# Nanobody swaps against ribosomal protein uL22

Target, bacterial large ribosomal subunit protein uL22: MEAKAIARYVRVSPRKARIVIDLIRGKSVPAAREILQFSDRAIAEVVAKTLNSAVANAENQHHVRPETLIVKAAFADEGPTLKRIRPRAKGSASRIRKRTSHITIIVAPREEA

Starting nanobody, numbered sequentially along the chain: QVQLVESGGGLVQAGGSLRLSCAASGYTDGIDLMGWFRQAPGKEREGVAAMIIKSGITLYADSVKGRFTISRDKGKNTVYLQMDSLKPEDTATYYCAAHVRRRREPDKFHWGQGTQVTVSS

Co-folded model of the target and the binder:
Amino acid sequence: MEAKAIARYVRVSPRKARIVIDLIRGKSVPAAREILQFSDRAIAEVVAKTLNSAVANAENQHHVRPETLIVKAAFADEGPTLKRIRPRAKGSASRIRKRTSHITIIVAPREEA
Amino acid sequence: QVQLVESGGGLVQAGGSLRLSCAASGYTDGIDLMGWFRQAPGKEREGVAAMIIKSGITLYADSVKGRFTISRDKGKNTVYLQMDSLKPEDTATYYCAAHVRRRREPDKFHWGQGTQVTVSS
């Protein structure tokens, strides 16, 4: 049994997202939440939201307690690069490129002993 | 059982420095992260800084980045928190924490008793 959540088009580069995701992979849900407190707030908020969604899916579908769950899988895929043009003084325009990610978190009960 | 012993807390004026230390002893197998949390009266406990023991990678909360530095003794289960440019907002009880992962057991955080840091203006 497992439950999944995906956050698509997150305005965080895959490289930055993977730094945080790697810390929580394999951890219990309570421990993962504590570890996210040491991470960059913008990234940690998105990862925590995705983790909470996966946990809620597990609770709704299987009536499991969050403390019995581990982060079985977590990864970031590259999303589209967003391009914006910001008007500036005459004769110039600045371009803003924003990489995005699709963040997937899968939770499952720890292996039965 | 892991035992965590903190030291180094105290009273300091704003702009000052303190250095906290935390020694892990007892059954230390499986410690994969050590770090510091803090809690001010009436507030929730928050993460401050941590180190991944295997790799030495350091992590900091945004509120302390550039002011606090976590380090360790080479070859020991001891971590330090150098706190510079202290502000009254840093006043809290600081807890050492260790994340322990062992076979056939739930992973969890272990906590020290806490040491008080008070920053006066």
């Amino acid at each position: 049994m497992e439950a999944k959540a995906i956050a698509r088009y997150v305005r965080v580069s895959p490289r930055k997202a993977r730094i945080v995701i790697d810390l929580i992979r394999g951890k219990s849900v309570p421990a993962a939440r504590e570890i996210l407190q040491f991470s960059d707030r913008a990234i940690a908020e998105v990862v925590a939201k995705t983790l909470n969604s996966a946990v809620a899916n597990a609770e709704n579908q299987h009536h499991v307690r969050p403390e019995t769950l581990i982060v079985k899988a977590a990864f970031a895929d590259e999303g589209p690069t967003l391009k914006r043009i910001r008007p500036r003084a005459k004769g110039s325009a600045s371009r803003i490129r924003k990489r995005t990610s699709h963040i997937t978190i899968i939770v499952a009960p720890r292996e039965e002993a | 059982q892991v035992q965590l012993v903190e030291s180094g807390g105290g009273l300091v004026q704003a702009g000052g420095s303190l250095r906290l230390s935390c020694a892990a002893s007892g059954y230390t197998d499986g410690i994969d992260l050590m770090g510091w949390f803090r809690q001010a009266p009436g507030k929730e406990r928050e993460g401050v800084a941590a180190m991944i023991i295997k790799s030495g990678i350091t992590l900091y909360a945004d509120s302390v980045k550039g002011r606090f530095t976590i380090s360790r003794d080479k070859g020991k289960n001891t971590v330090y928190l150098q706190m510079d440019s202290l502000k009254p907002e840093d006043t809290a009880t600081y807890y050492c924490a260790a994340h322990v992962r062992r076979r056939r057991e739930p992973d969890k955080f272990h906590w020290g008793q806490g040491t008080q840091v008070t920053v006066s203006s």

All structures and effects on binding here were computed, and none was measured.

## Step 1: I52->F + P106->W

After I52->F + P106->W, predicted affinity was lower. The binder's I52 in CDR2 had rested against target L23, and P106 in CDR3 against target R110. With both enlarged to aromatics, no reliable complex emerged. Crowding was plausible, but neither swap was tested alone.

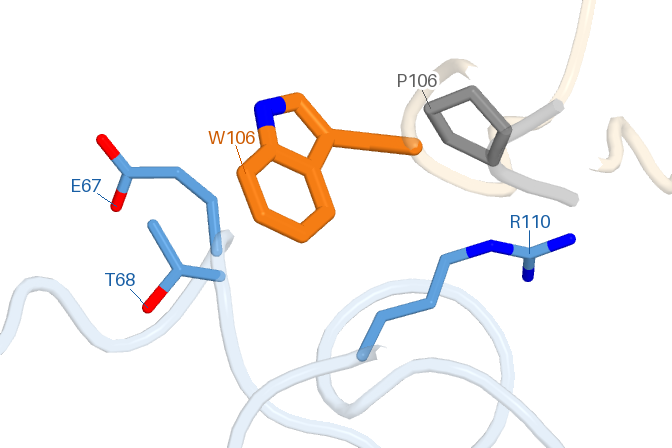
P106->W near target E67, T68 and R110, with the old side chain gray, the new one orange and target residues blue. Each close-up shows one of several predicted models, with close polar atoms joined by dashes; the description keeps to bonds found in a majority of the models.

## Step 2: D32->E + P106->G

Against the parent sequence, still the starting design, D32->E + P106->G lowered predicted affinity. The longer acid in CDR1 formed a salt bridge with target K27, which D32 had only grazed. However, G106 nearly lost touch with target R110, and binder L59 left target L23. Those losses, or a floppier CDR3, may have outweighed the bridge.

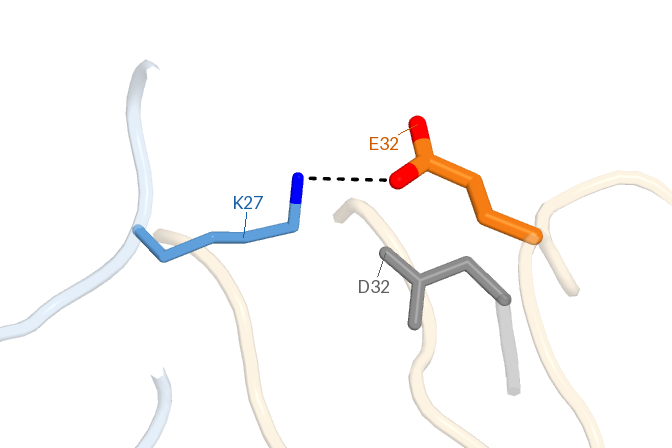
D32->E beside target K27.

## Step 3: F109->I

F109->I was predicted to impair binding severely. In CDR3, F109 had lain against A31, E34 and I35 on a target helix, and isoleucine gave no dependable pose. Greasiness alone seemed insufficient where the broad, flat ring had been.

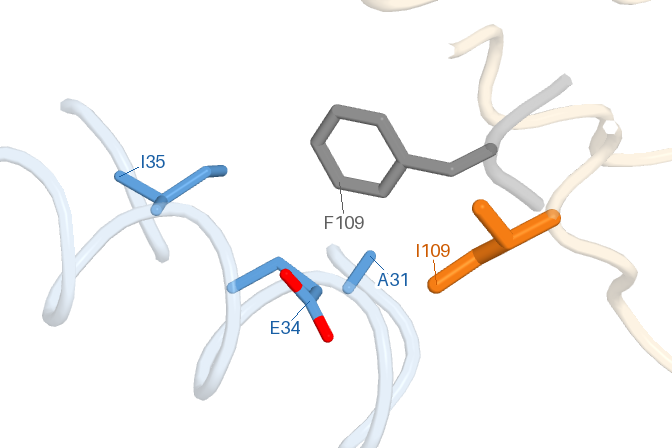
F109->I with target A31, E34 and I35.

## Step 4: D107->T + F109->S

Relative to the parent sequence, D107->T + F109->S made the modelled interaction weaker. In CDR3, D107 had touched target K27 and hydrogen-bonded to both the side chain and backbone of target S28. T107 held S28 through its own backbone and met target A31, while S109 traded the ring's packing for a hydrogen bond to target E34.

Binder H99 moved from K27 to the target's A31, E34 and I35, and binder D62 lost its bond to target R41. H99 may have partly filled the ring's place, preserving a pose.

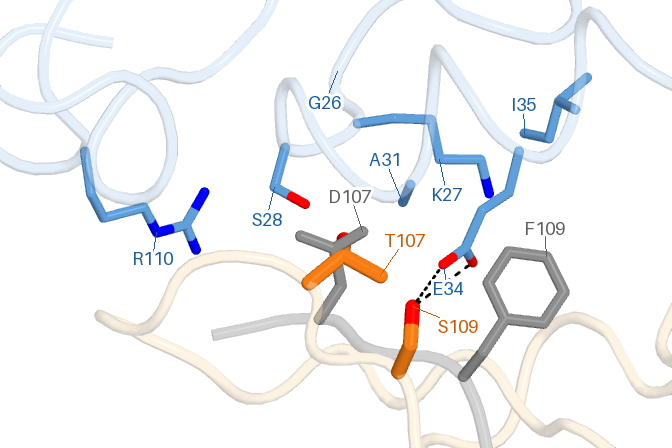
D107->T + F109->S with target K27, S28, A31, E34, I35 and neighbours.

## Step 5: L33->I

With L33->I in place, the target was predicted to be engaged better. Leucine at this CDR1 position had scarcely reached target I35, whereas isoleucine packed against it. Branching nearer the backbone probably suited that hydrophobic neighbour. This variant became the parent sequence.

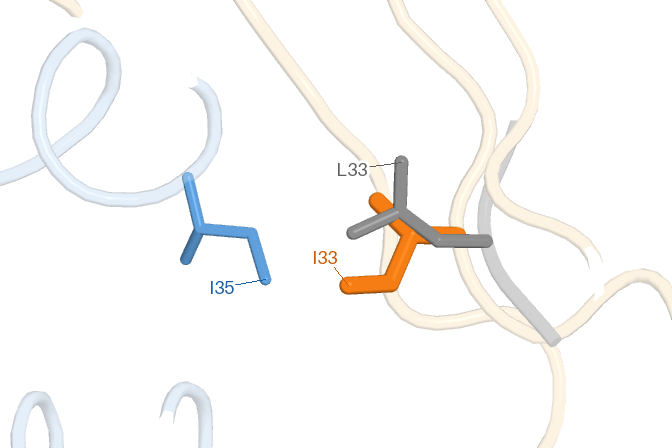
L33->I beside target I35.

## Step 6: I33->N + H99->W

After I33->N + H99->W, predicted affinity was far lower. The binder's I33 had contacted target I35, and H99 in CDR3 had leaned on target K27. No credible complex remained. A polar amide facing I35 or an oversized ring at 99 could have been responsible.

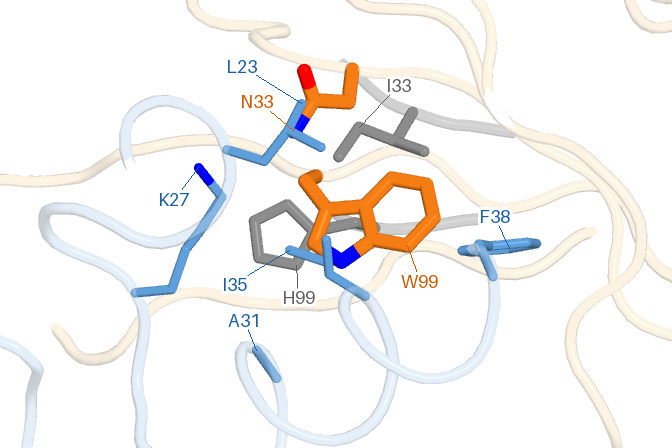
I33->N + H99->W with target L23, K27, A31, I35 and F38.

## Step 7: A50->G + H99->L

With the parent sequence as the baseline, A50->G + H99->L raised predicted affinity. L99 kept the contact with target K27 and added target A31, plausibly because leucine suited alanine's methyl group and lysine's hydrocarbon stem. G50 in CDR2 gave up most of A50's contact with target F38, and binder D107 packed less against target S28. Neither swap could be credited alone, and both were carried forward.

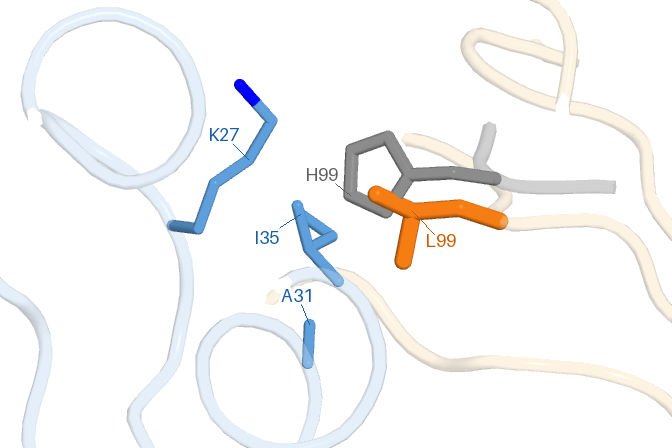
H99->L with target K27, A31 and I35.

## Step 8: L59->F + L99->I

L59->F + L99->I amounted to a large predicted impairment. In CDR2, L59 had bridged target L23 and F38, while L99 had covered target K27 and A31. The variant could not be placed with confidence. Both swaps kept hydrophobic character, suggesting that shape mattered at one or both sites.

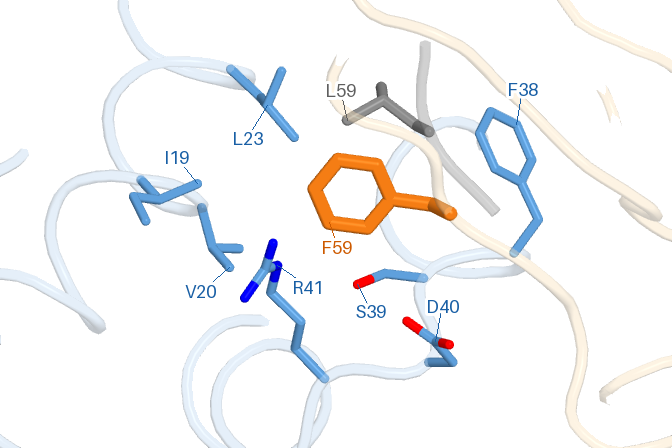
L59->F among target I19, V20, L23, F38 and neighbours.

## Step 9: R102->Y

Relative to the parent sequence, R102->Y left the computed interaction about as strong. The backbone of R102 in CDR3 had hydrogen-bonded to target R110, which Y102 only brushed, and binder D107 lost its own backbone's bond to target S28. Neither bond appeared essential. The swap was not kept.

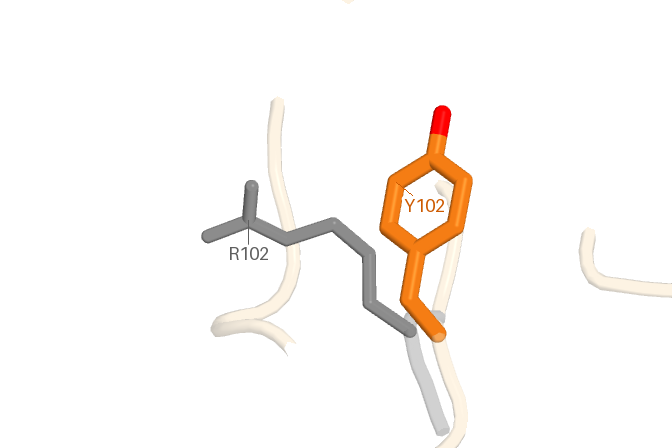
R102->Y, with no target residue near enough to draw.

## Step 10: R103->Y + D107->M

With R103->Y + D107->M in place, predicted engagement was far worse. In CDR3, the R103 backbone had bonded to target R110, while D107 had touched target K27 and hydrogen-bonded to target S28. No trustworthy pose was found. Methionine could not reproduce the carboxylate's bonds, a likely cost, although the tyrosine may have contributed.

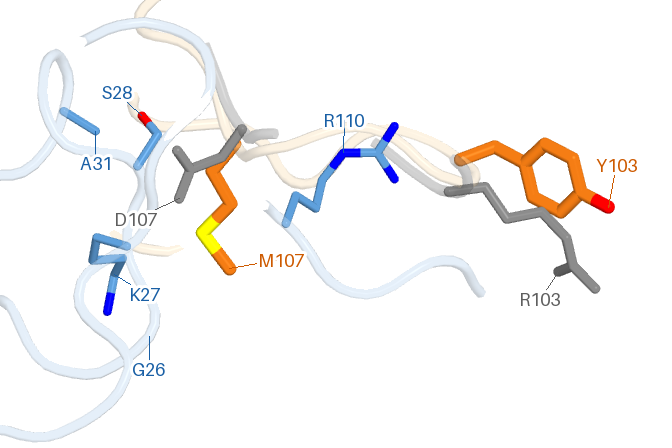
R103->Y + D107->M with target G26, K27, S28, A31 and R110.

## Step 11: G50->M

After G50->M, predicted affinity was lower. Methionine reached target I35 and F38, where glycine had hardly made contact, and binder P106 gained target S28, T68 and I70. In the binder framework, however, F37 lost target Q37, Y60 lost its backbone bond with target F38, and D62 drew away from the like-charged target D40. The added bulk seemed to shift the binder, costing more than it gained.

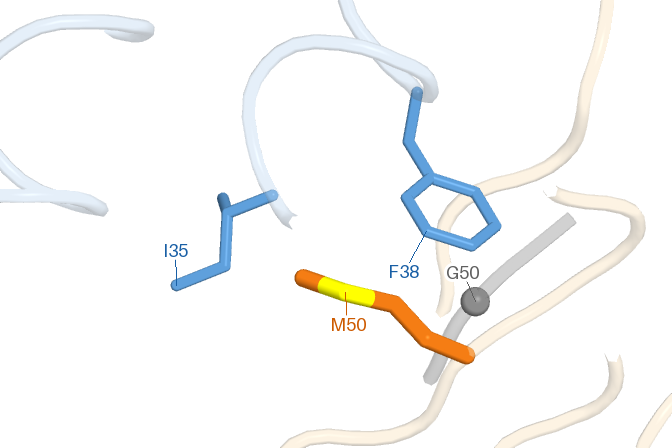
G50->M with target I35 and F38.

## Step 12: I33->A + F109->V

Against the parent sequence, I33->A + F109->V sharply lowered predicted affinity, leaving no reliable pose. Both binder residues had contacted target I35, and F109 had also covered target A31 and E34. Shrinking them together probably left that helix face poorly covered.

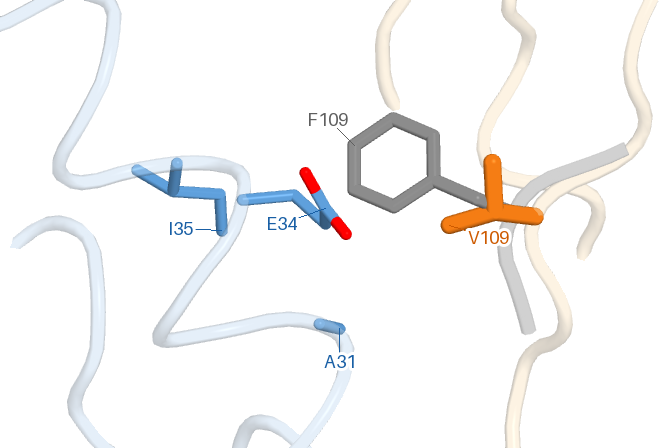
F109->V overlaid on the earlier design's pose, with target A31, E34 and I35.

## Step 13: R104->Y

R104->Y was a probable wash for predicted binding and was not kept. The R104 backbone in CDR3 had hydrogen-bonded to target R110, which tyrosine merely skimmed. Neither that bond nor the arginine side chain seemed to contribute much.

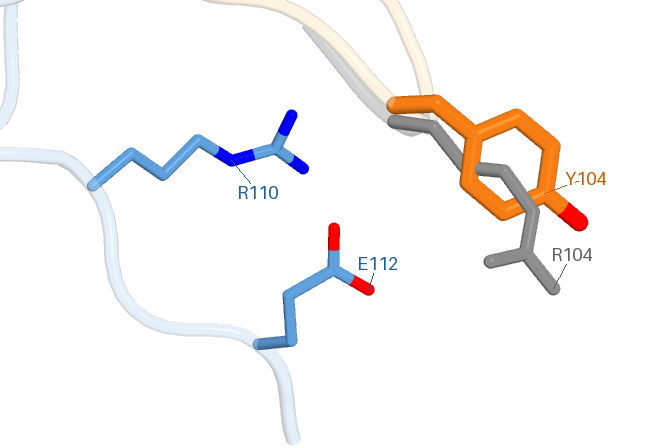
R104->Y near target R110 and E112.

## Step 14: F109->I

Relative to the current parent sequence, F109->I made the predicted interaction far weaker. As in step 3, removing the ring from target A31, E34 and I35 left no convincing complex. The swaps adopted since then had not made it dispensable.

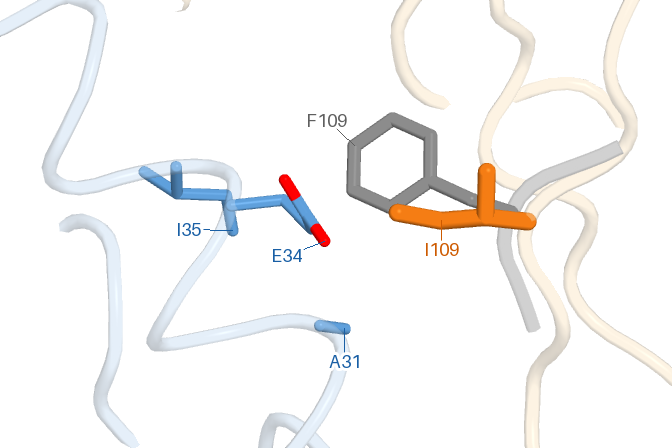
F109->I overlaid on the earlier design's pose, with target A31, E34 and I35.

## Step 15: E105->W

With E105->W in place, the target was predicted to be engaged about as well as before. Both residues at this CDR3 position bonded to target R110 through their backbone, which probably explained the tolerance for such different side chains. The parent sequence stayed unchanged.

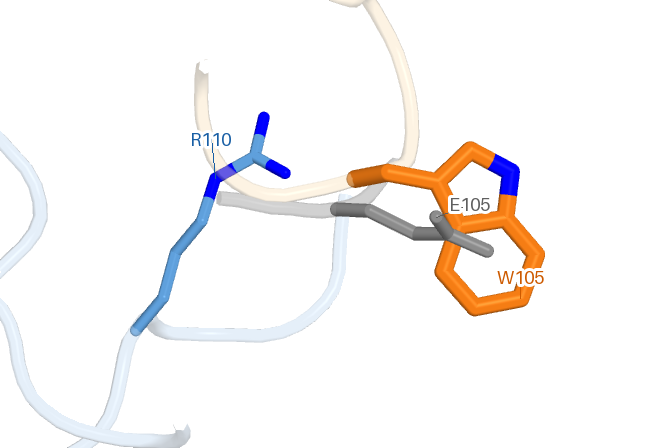
E105->W beside target R110.

## Step 16: I52->A

After I52->A, predicted affinity was higher. Alanine retained little of isoleucine's contact with target L23. Binder D107 also lost its K27 contact and its own backbone's bond to S28 on the target, and binder W111 left target E34. These losses did not explain the gain, though less bulk may have eased the fit. The swap was carried forward.

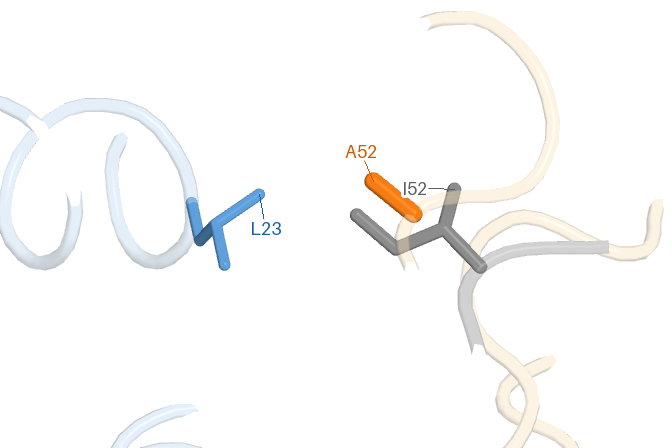
I52->A beside target L23.

## Step 17: R104->H

With the new parent sequence as the baseline, R104->H kept predicted affinity about level. By then R104 only grazed target R110, and histidine did likewise, consistent with a peripheral position. The swap was not adopted.

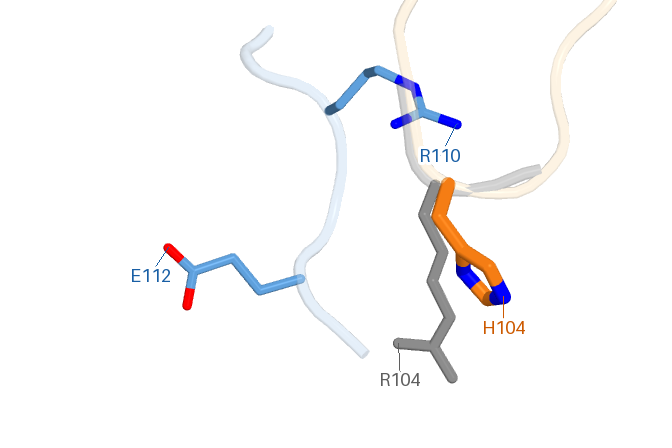
R104->H near target R110 and E112.

## The final design and what the target wants

The best design came from step 16 and carried L33->I + A50->G + I52->A + H99->L. It had a confidently modelled interface and was predicted to bind far better than the start.

Final sequence: QVQLVESGGGLVQAGGSLRLSCAASGYTDGIDIMGWFRQAPGKEREGVAGMAIKSGITLYADSVKGRFTISRDKGKNTVYLQMDSLKPEDTATYYCAALVRRRREPDKFHWGQGTQVTVSS

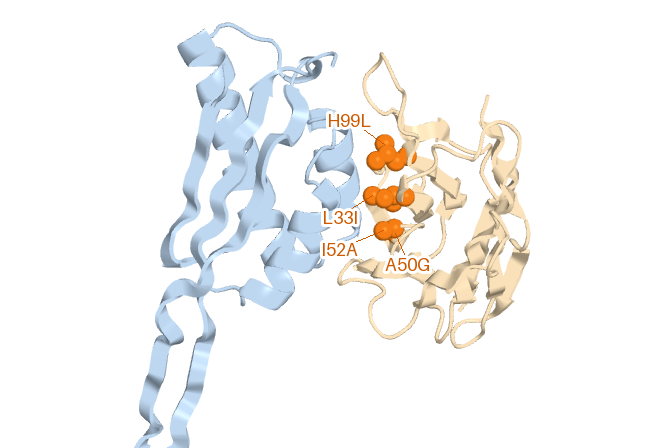
The whole final complex, with the target pale blue, the binder pale orange and side chains that differ from the start as orange spheres.

The predictions favored closely fitted hydrophobic cover for the target's helical surface. On the binder, that meant phenylalanine at 109 over A31, E34 and I35, isoleucine at 33 against I35, and leucine at 99 against K27 and A31. Binder L59 lay against target V20, L23 and F38, and framework F37 against target E34, Q37 and F38. The evidence was firmest for 109 and 33, since 59 and 99 changed only in pairs and 37 never changed.

Polar contacts completed the model. Binder D107 hydrogen-bonded to target S28, binder D32 formed a salt bridge with target K27, and the framework backbone at 47, 60 and 61 held target Q37 and F38. Binder positions 102, 104 and 105, near target R110, tolerated the swaps tried without gaining from them.

Small residues were favored at binder positions 50 and 52. The predictions argued against adding bulk there, against replacing the ring at 109 and, less certainly, against giving up the aspartate at 107.